# Swapping side chains in a minibinder for an IrrE N-terminal-like domain-containing protein

The target was an IrrE N-terminal-like domain-containing protein.

Target sequence: MAIFNDSSDLQRYLINQNLFDYQKLINEFDIDIVRSNEMPETLLGLAVPRTRTIFINSTPSPVGGTFVLIHELTHVLMGVESAAFYKSSYVSTRKNEVVANNGAFFILVREFINQWSIDKLHFNVNTFMDYYRIPLMYYFQIKAFVAQHVDEIFA

Starting binder: MVTLKELAVGLALILAVLKDDDEDEDEEEIEKLLEALKKIAKKKPGVKIEIDGDKVTVSSKDGKLVFKKENAEDDLVLVILKYKKER

Here is the predicted structure of the unmutated complex.
């Protein structure tokens, strides 16, 4: 059973709880993170919502591990099984992958602005993406997402 | 020998292959899922993976496991719970 019905439901929860720290979200819902070096190198993460379990590939990758984790977290929160292949994921237009990426952007931007006390006038997409090592192909998607959700993100 | 962690990863990939029809078909994504399964099988000599419609069969010298779409999620849950208990 999904914890949240959609991205708006997740966003309202985070705003209402004044929650910026994704680790508190992981603890709140008892999400279990299992790291493995036995996963194929093209497989960065797996989400298994029924057991609230996320498998993370511990093998080094140019894609930031926190971004992968929060991407898989949104799949668990939405109750959708997932296997994340980051070459595949960053070109995919499937609905569940778009929702997972937008959920990850919302969670991570709020953590980032809170951690560094950044207001909307000083937020910089490149600095945010560098911090989490988010693939450059997401630049315009993140820029558009932040513009569309500026009131929710900076609430 | 296949560990419970490896089995959980393999089953999660099988589940993803079997449930991909819930979204627009992306043949490239299916091929990447199948490639990942083949890489896992290569690490275990004598393991074969066969996909036939909504069924995936994993064969080895120790036996044969059959995973169907309607049962695969339950099978994965059981393996993960056993893994968590034993770690």
């Amino acid at each position: 059973m999904a914890i949240f019905n959609d991205s708006s439901d997740l966003q309202r929860y985070l705003i209402n709880q004044n929650l910026f720290d994704y680790q508190k979200l992981i603890n709140e819902f008892d999400i279990d993170i299992v790291r493995s070096n036995e996963m194929p190198e093209t497989l960065l993460g797996l989400a298994v919502p029924r057991t609230r379990t996320i498998f993370i590939n511990s093998t080094p990758s140019p894609v930031g591990g926190t971004f992968v984790l929060i991407h898989e977290l949104t799949h668990v929160l939405m109750g959708v099984e997932s296997a994340a292949f980051y070459k595949s994921s960053y070109v995919s237009t499937r609905k569940n992958e778009v929702v997972a990426n937008n959920g990850a952007f919302f969670i991570l931007v709020r953590e980032f602005i809170n951690q560094w006390s950044i207001d909307k006038l000083h937020f910089n997409v490149n600095t945010f993406m560098d911090y989490y090592r988010i693939p450059l192909m997401y630049y315009f998607q993140i820029k558009a997402f932040v513009a569309q959700h500026v009131d929710e993100i900076f609430a | 020998m296949v560990t419970l962690k490896e089995l959980a990863v393999g089953l999660a990939l099988i589940l993803a292959v079997l449930k991909d029809d819930d979204e627009d078909e992306d043949e490239e994504e299916i091929e990447k899922l199948l490639e990942a399964l083949k890489k896992i099988a290569k690490k275990k000599p004598g393991v074969k993976i066969e996909i036939d419609g909504d069924k995936v069969t994993v064969s080895s010298k120790d036996g044969k496991l059959v995973f169907k779409k309607e049962n695969a999620e339950d099978d994965l849950v059981l393996v993960i719970l056993k893994y968590k208990k034993e770690r």

Every structure and every effect on binding described here was predicted by computation, not measured.

Round 1. With the binder swaps D to W at position 26 and D to Q at position 74, predicted binding strength was far lower than for the starting design, which remained the running best. The binder's D26 had no lasting target contact, while its D74, on helix 3, had formed a salt bridge with target R50. Losing that charge pair may have hurt, but the variant could not be placed reliably on the target.

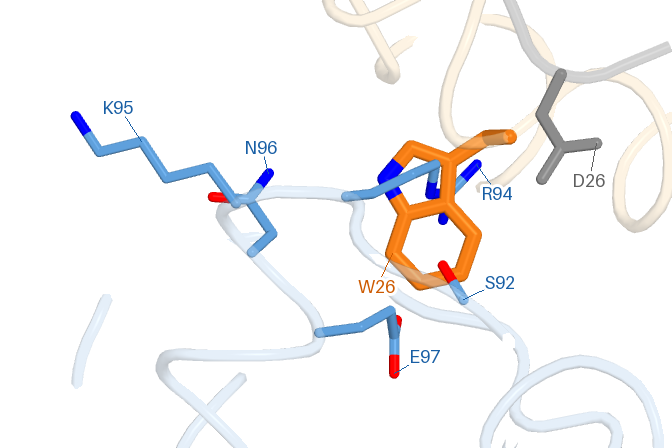
D to W at position 26, overlaid on the earlier pose near target R94 and K95, with the old side chain gray, the new one orange and target residues blue. Throughout, dashed lines are the polar contacts of just the one model drawn; only those that persist from model to model count as bonds in the text.

Round 2. Under K to Y at position 32, Y to M at position 83 and R to H at position 87, computed affinity dropped steeply, and the swaps were discarded. The old side chains had touched target S88 and V34 and formed a salt bridge with target D32, respectively. Mostly uncharged histidine would be a poor substitute in that bridge, though there was no trustworthy pose to check.

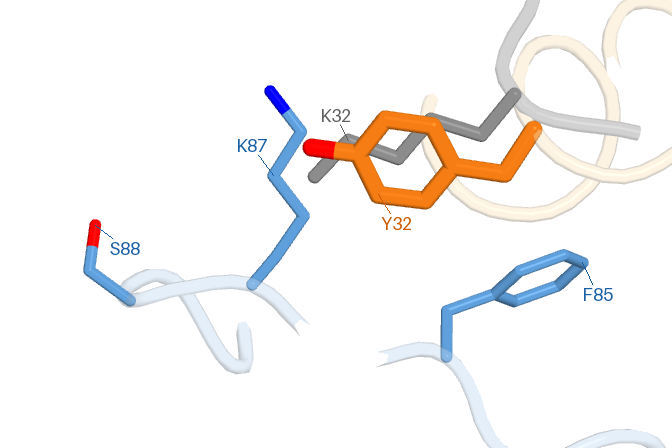
K to Y at position 32, with target F85, K87 and S88.

Round 3. Between the running best and a variant with L to M at position 13 and L to V at position 15, the better predicted binder was the variant, so it took over. On helix 1, M13 kept leucine's contact with target L43 and also reached target P40, while the shorter V15 let go of target E81. Flexible methionine may have suited that nonpolar patch, but neither swap was tested alone.

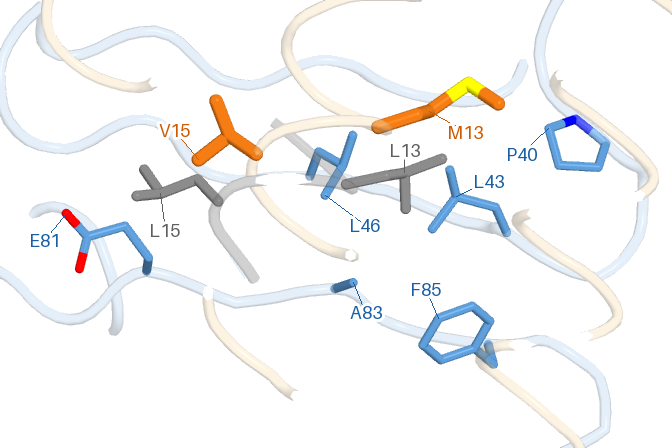
L to M at position 13 and L to V at position 15, with target P40, L43 and E81.

Round 4. E to A at position 29 and D to V at position 75 left the modelled hold on the target tighter, and both were kept. On helix 2, E29 had rested against target F85, whereas alanine only grazed the surface. Binder position 75 made no steady contact either way. The pose shifted, bringing binder A12 onto target F55 and moving binder M13 from target L43 to M39, so the benefit may have been indirect.

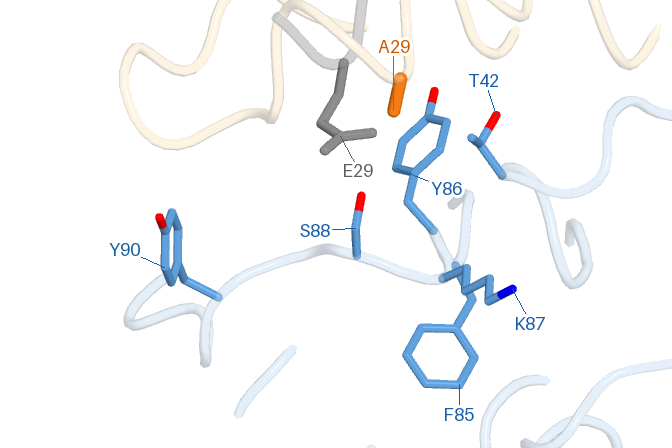
E to A at position 29, with target T42, F85, Y86 and S88.

Round 5. For D to K at position 20, D to M at position 21 and A to E at position 36, the computation gave tighter binding, and all three carried forward. Unlike the aspartate before it, binder K20 lay against target F85 and hydrogen-bonded to target S88. Binder E36 kept alanine's contact with target P40 and added a hydrogen bond to the backbone of target E41, despite their like charges. Binder M21 made no lasting contact, so the other two seemed likelier contributors.

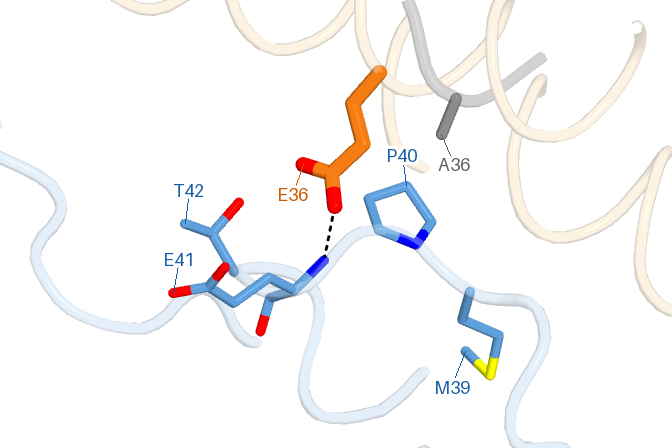
A to E at position 36, with target P40 and E41.

Round 6. With A to E at position 12 and Y to F at position 83, predicted binding strength fell far below that of the running best, which stood. Binder A12 had sat against target F55, while binder Y83 had only brushed target V34. No reliable pose emerged, but pressing a larger, charged side chain against an aromatic ring was a plausible cause.

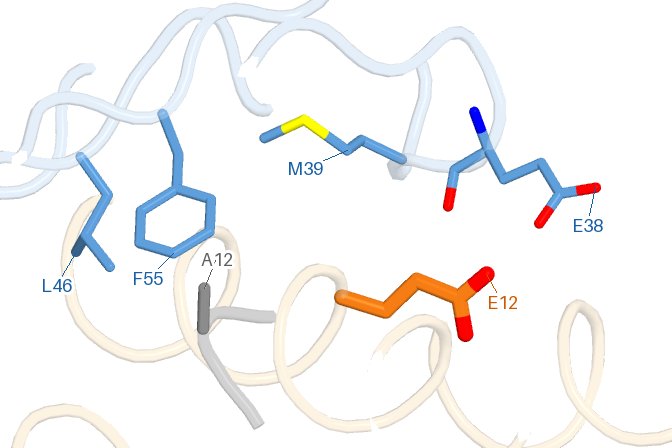
A to E at position 12, overlaid on the earlier pose near target M39, L46 and F55.

Round 7. Under A to I at position 16 and D to F at position 26, modelled affinity moved downward, and neither swap was kept. Binder A16 had touched target L43 and F85, but isoleucine met target S82, A83 and A84 instead. The binder shifted, and its A8 and A12 came off target F55. Since its loop position 26 still made no steady contact, the added bulk on helix 1 was the likelier problem.

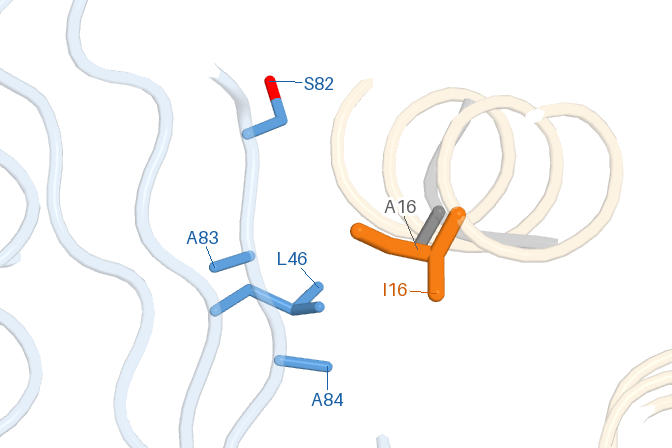
A to I at position 16, with the old binder overlaid on the new pose near target S82, A83 and A84.

Round 8. Between the running best and a variant with K to S at position 20, E to D at position 23 and K to S at position 42, neither was clearly the better predicted binder, so the running best stayed. Binder S20 traded target F85 and S88 for a hydrogen bond to target Y86, and the shorter D23 lost a salt bridge to target R94. Binder position 42 remained uninvolved. New hydrogen bonds from binder E36 to target T42 may have offset the losses.

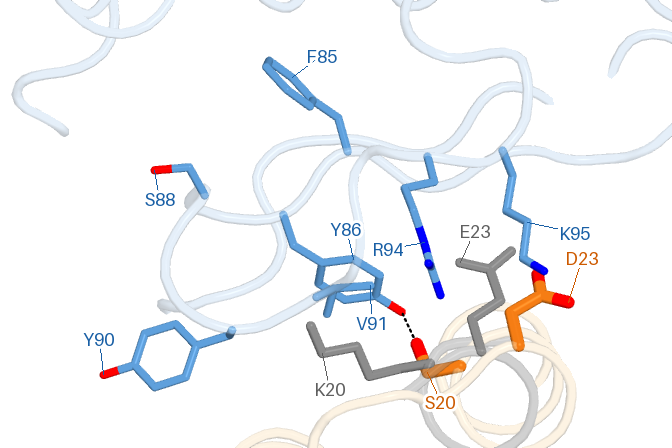
E to D at position 23 and K to S at position 20, with target F85, Y86, S88 and R94.

Round 9. V to T at position 9, E to D at position 23 and E to Y at position 73 left the computed hold about as it was, and none was retained. Binder Y73 removed a like-charge pairing with target E81 and leaned on target V48, R50 and E81, while binder D23 kept the bridge to target R94. However, T9 only skimmed valine's former partners, target S36 and F55, and binder K5 lost its hydrogen bond to target R35. Gains and losses perhaps cancelled.

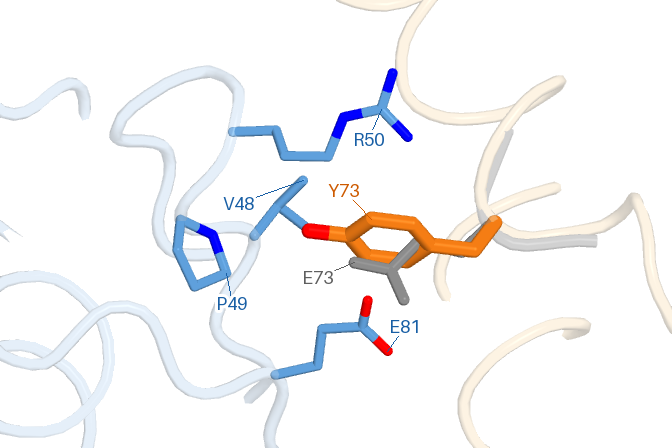
E to Y at position 73, with target V48, R50 and E81.

Round 10. For G to I at position 10 and L to A at position 37, binding was computed to be tighter, making this the running best. Neither old residue had steadily touched the target, and of the new ones only A37 came near, brushing target P40. Elsewhere, binder V15 gained target L46 and binder L76 gained target F55. Replacing glycine may have steadied helix 1, but direct contacts did not explain the result.

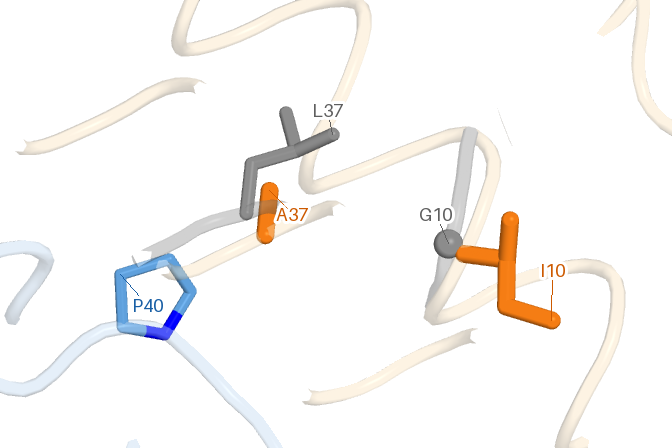
L to A at position 37 and G to I at position 10, with target P40.

Round 11. With V to I at position 15 and I to S at position 80, expected binding strength was lower than for the running best, and the pair was dropped. Binder position 15 touched target L46 either way. On helix 3, I80 had nestled among V48, T51, T53 and F55, on and beside the target's strands. Small, polar serine hardly reached that surface, which probably explained the loss.

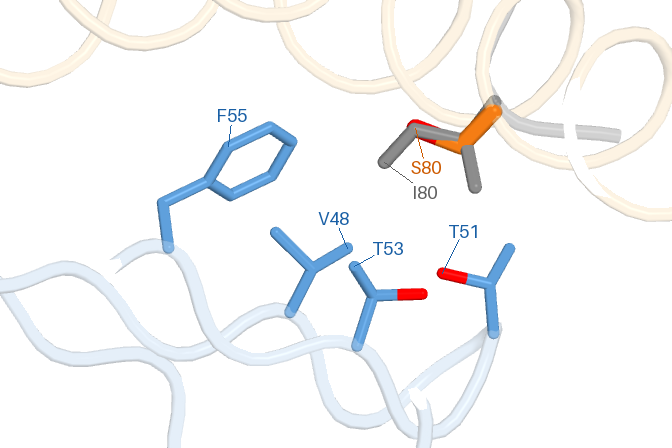
I to S at position 80, with target V48, T51, T53 and F55.

Round 12. Under K to S at position 5 and E to P at position 36, predicted affinity sank sharply, leaving the running best in place. Binder K5 had touched target V34 and hydrogen-bonded to the backbone of target R35, and serine did neither. Proline kept contact with target P40 but lost the hydrogen bond to target E41, and it may also have distorted helix 2. Either swap could have contributed.

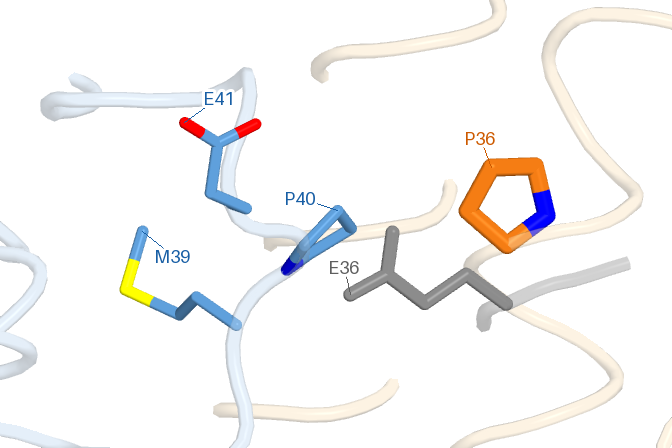
E to P at position 36, with target M39, P40 and E41.

Round 13. Of the running best and a variant with E to D at position 25 and K to E at position 64, neither was predicted to bind appreciably better, so nothing carried forward. These binder positions, in a loop and on strand 3, had no steady target contact before or after, which fitted the result.

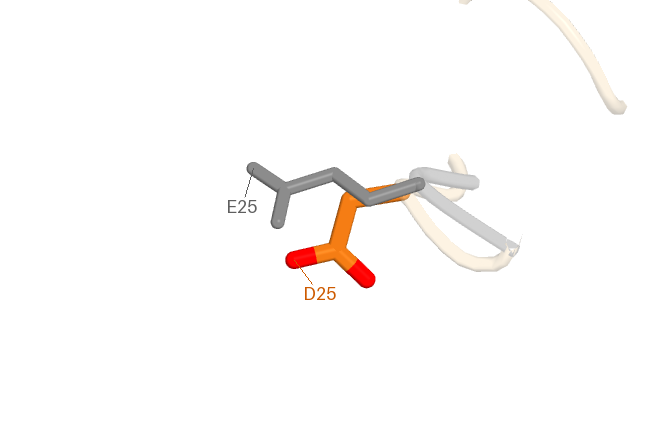
E to D at position 25, with no target residue near enough to be drawn.

Round 14. K to L at position 19 and A to K at position 37 left the modelled hold looser, and both were set aside. On helix 1, leucine still touched target E81 and added target S82, but could not replace lysine's salt bridge to that glutamate. Binder K37 found no steady partner, and its neighbor E36 lost the hydrogen bond to target E41. Either lost interaction might have mattered.

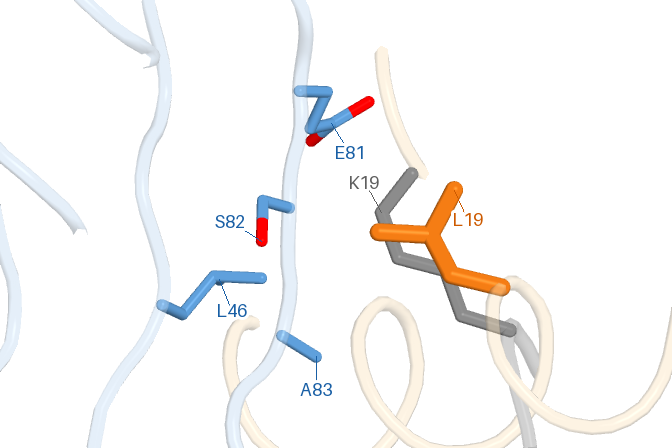
K to L at position 19, with target E81 and S82.

Round 15. For E to D at position 23 and Y to Q at position 83, computed binding was essentially unaltered, and the running best stood. Binder D23 preserved the salt bridge with target R94, while binder Q83 gave up only a glancing contact with target V34. The tyrosine ring apparently added little there.

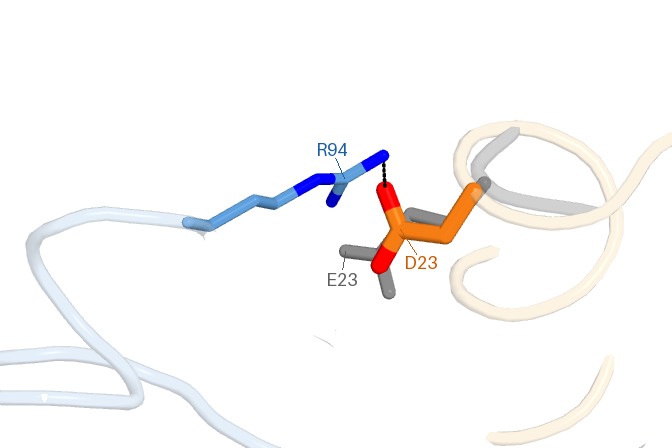
E to D at position 23, with target R94.

Round 16. With A to V at position 8, V to H at position 9 and M to I at position 13, predicted binding strength seemed level with the running best, which was retained. Binder V8 stayed on target F55, and binder H9 exchanged valine's packing for hydrogen bonds to target S36 and the backbone of target E38. Those bonds may have compensated for binder I13 losing target M39 and binder K5 losing target V34 and R35.

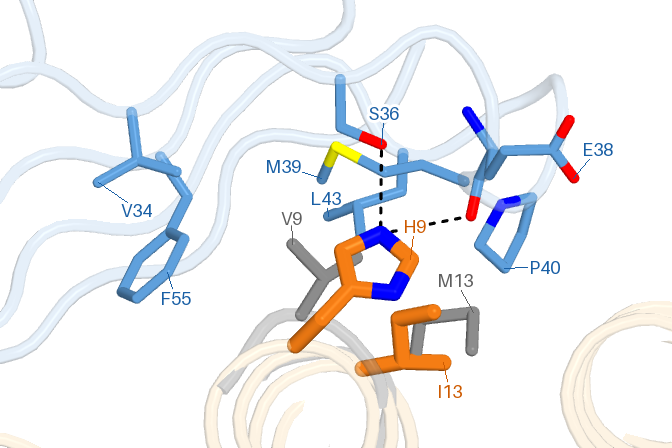
V to H at position 9 and M to I at position 13, with target S36, E38, M39 and P40.

Round 17. Under V to I at position 9, M to Y at position 13 and K to E at position 19, expected affinity moved far downward, and the swaps were rejected. In a shifted pose, binder I9 kept target F55 and traded target S36 for M39, while the bulky Y13 left target M39 and P40 for L43, L46, A83 and F85. Binder E19 put a negative charge beside target E81, where there had been a salt bridge. Repulsion and crowding were both plausible causes.

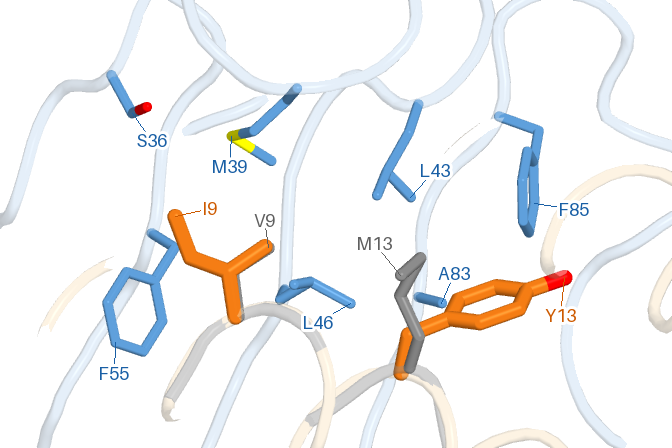
M to Y at position 13 and V to I at position 9, with the old binder overlaid on the new pose near target M39, L43, F55 and F85.

The best design overall came from round 10 and carried the swaps of rounds 3, 4, 5 and 10. It had a confidently modelled interface and was predicted to bind far better than the start.

Final binder: MVTLKELAVILAMIVAVLKKMDEDEDEEAIEKLLEEAKKIAKKKPGVKIEIDGDKVTVSSKDGKLVFKKENAEDVLVLVILKYKKER

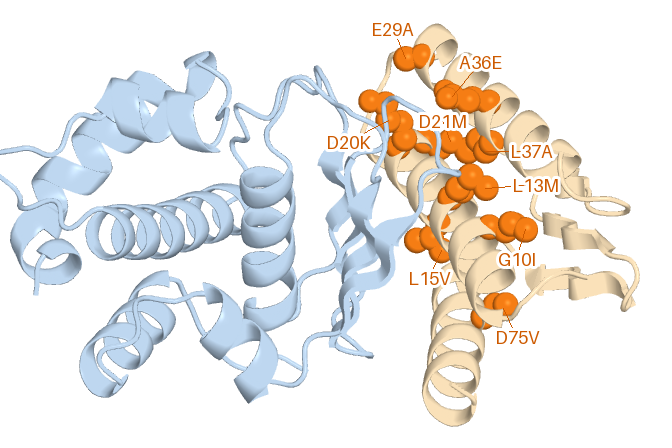
The final complex, with the target pale blue, the binder pale orange and side chains that differ from the start as orange spheres.

So what did this target want? Swaps always came in groups, so lessons about single positions are inferences. The predictions favored a nonpolar center: small side chains at binder positions 12 and 16, facing target F55 and L43, and a larger hydrophobic one at binder position 80, against the target's strands. Methionine at binder position 13 suited target M39 and P40, with isoleucine apparently tolerated.

Around that center, they favored complementary charges, pairing binder K19 with target E81, binder D74 with target R50 and binder R87 with target D32. The binder's K5 and E36 added hydrogen bonds to the target backbone, while its positions 9, 23, 73 and 83 seemed more forgiving.

Besides broken salt bridges at binder positions 19, 74 and 87, the variants with weaker predicted binding suggested avoiding a charge at position 12, an aromatic ring at 13, extra bulk at 16, proline at 36 and a small polar residue at 80.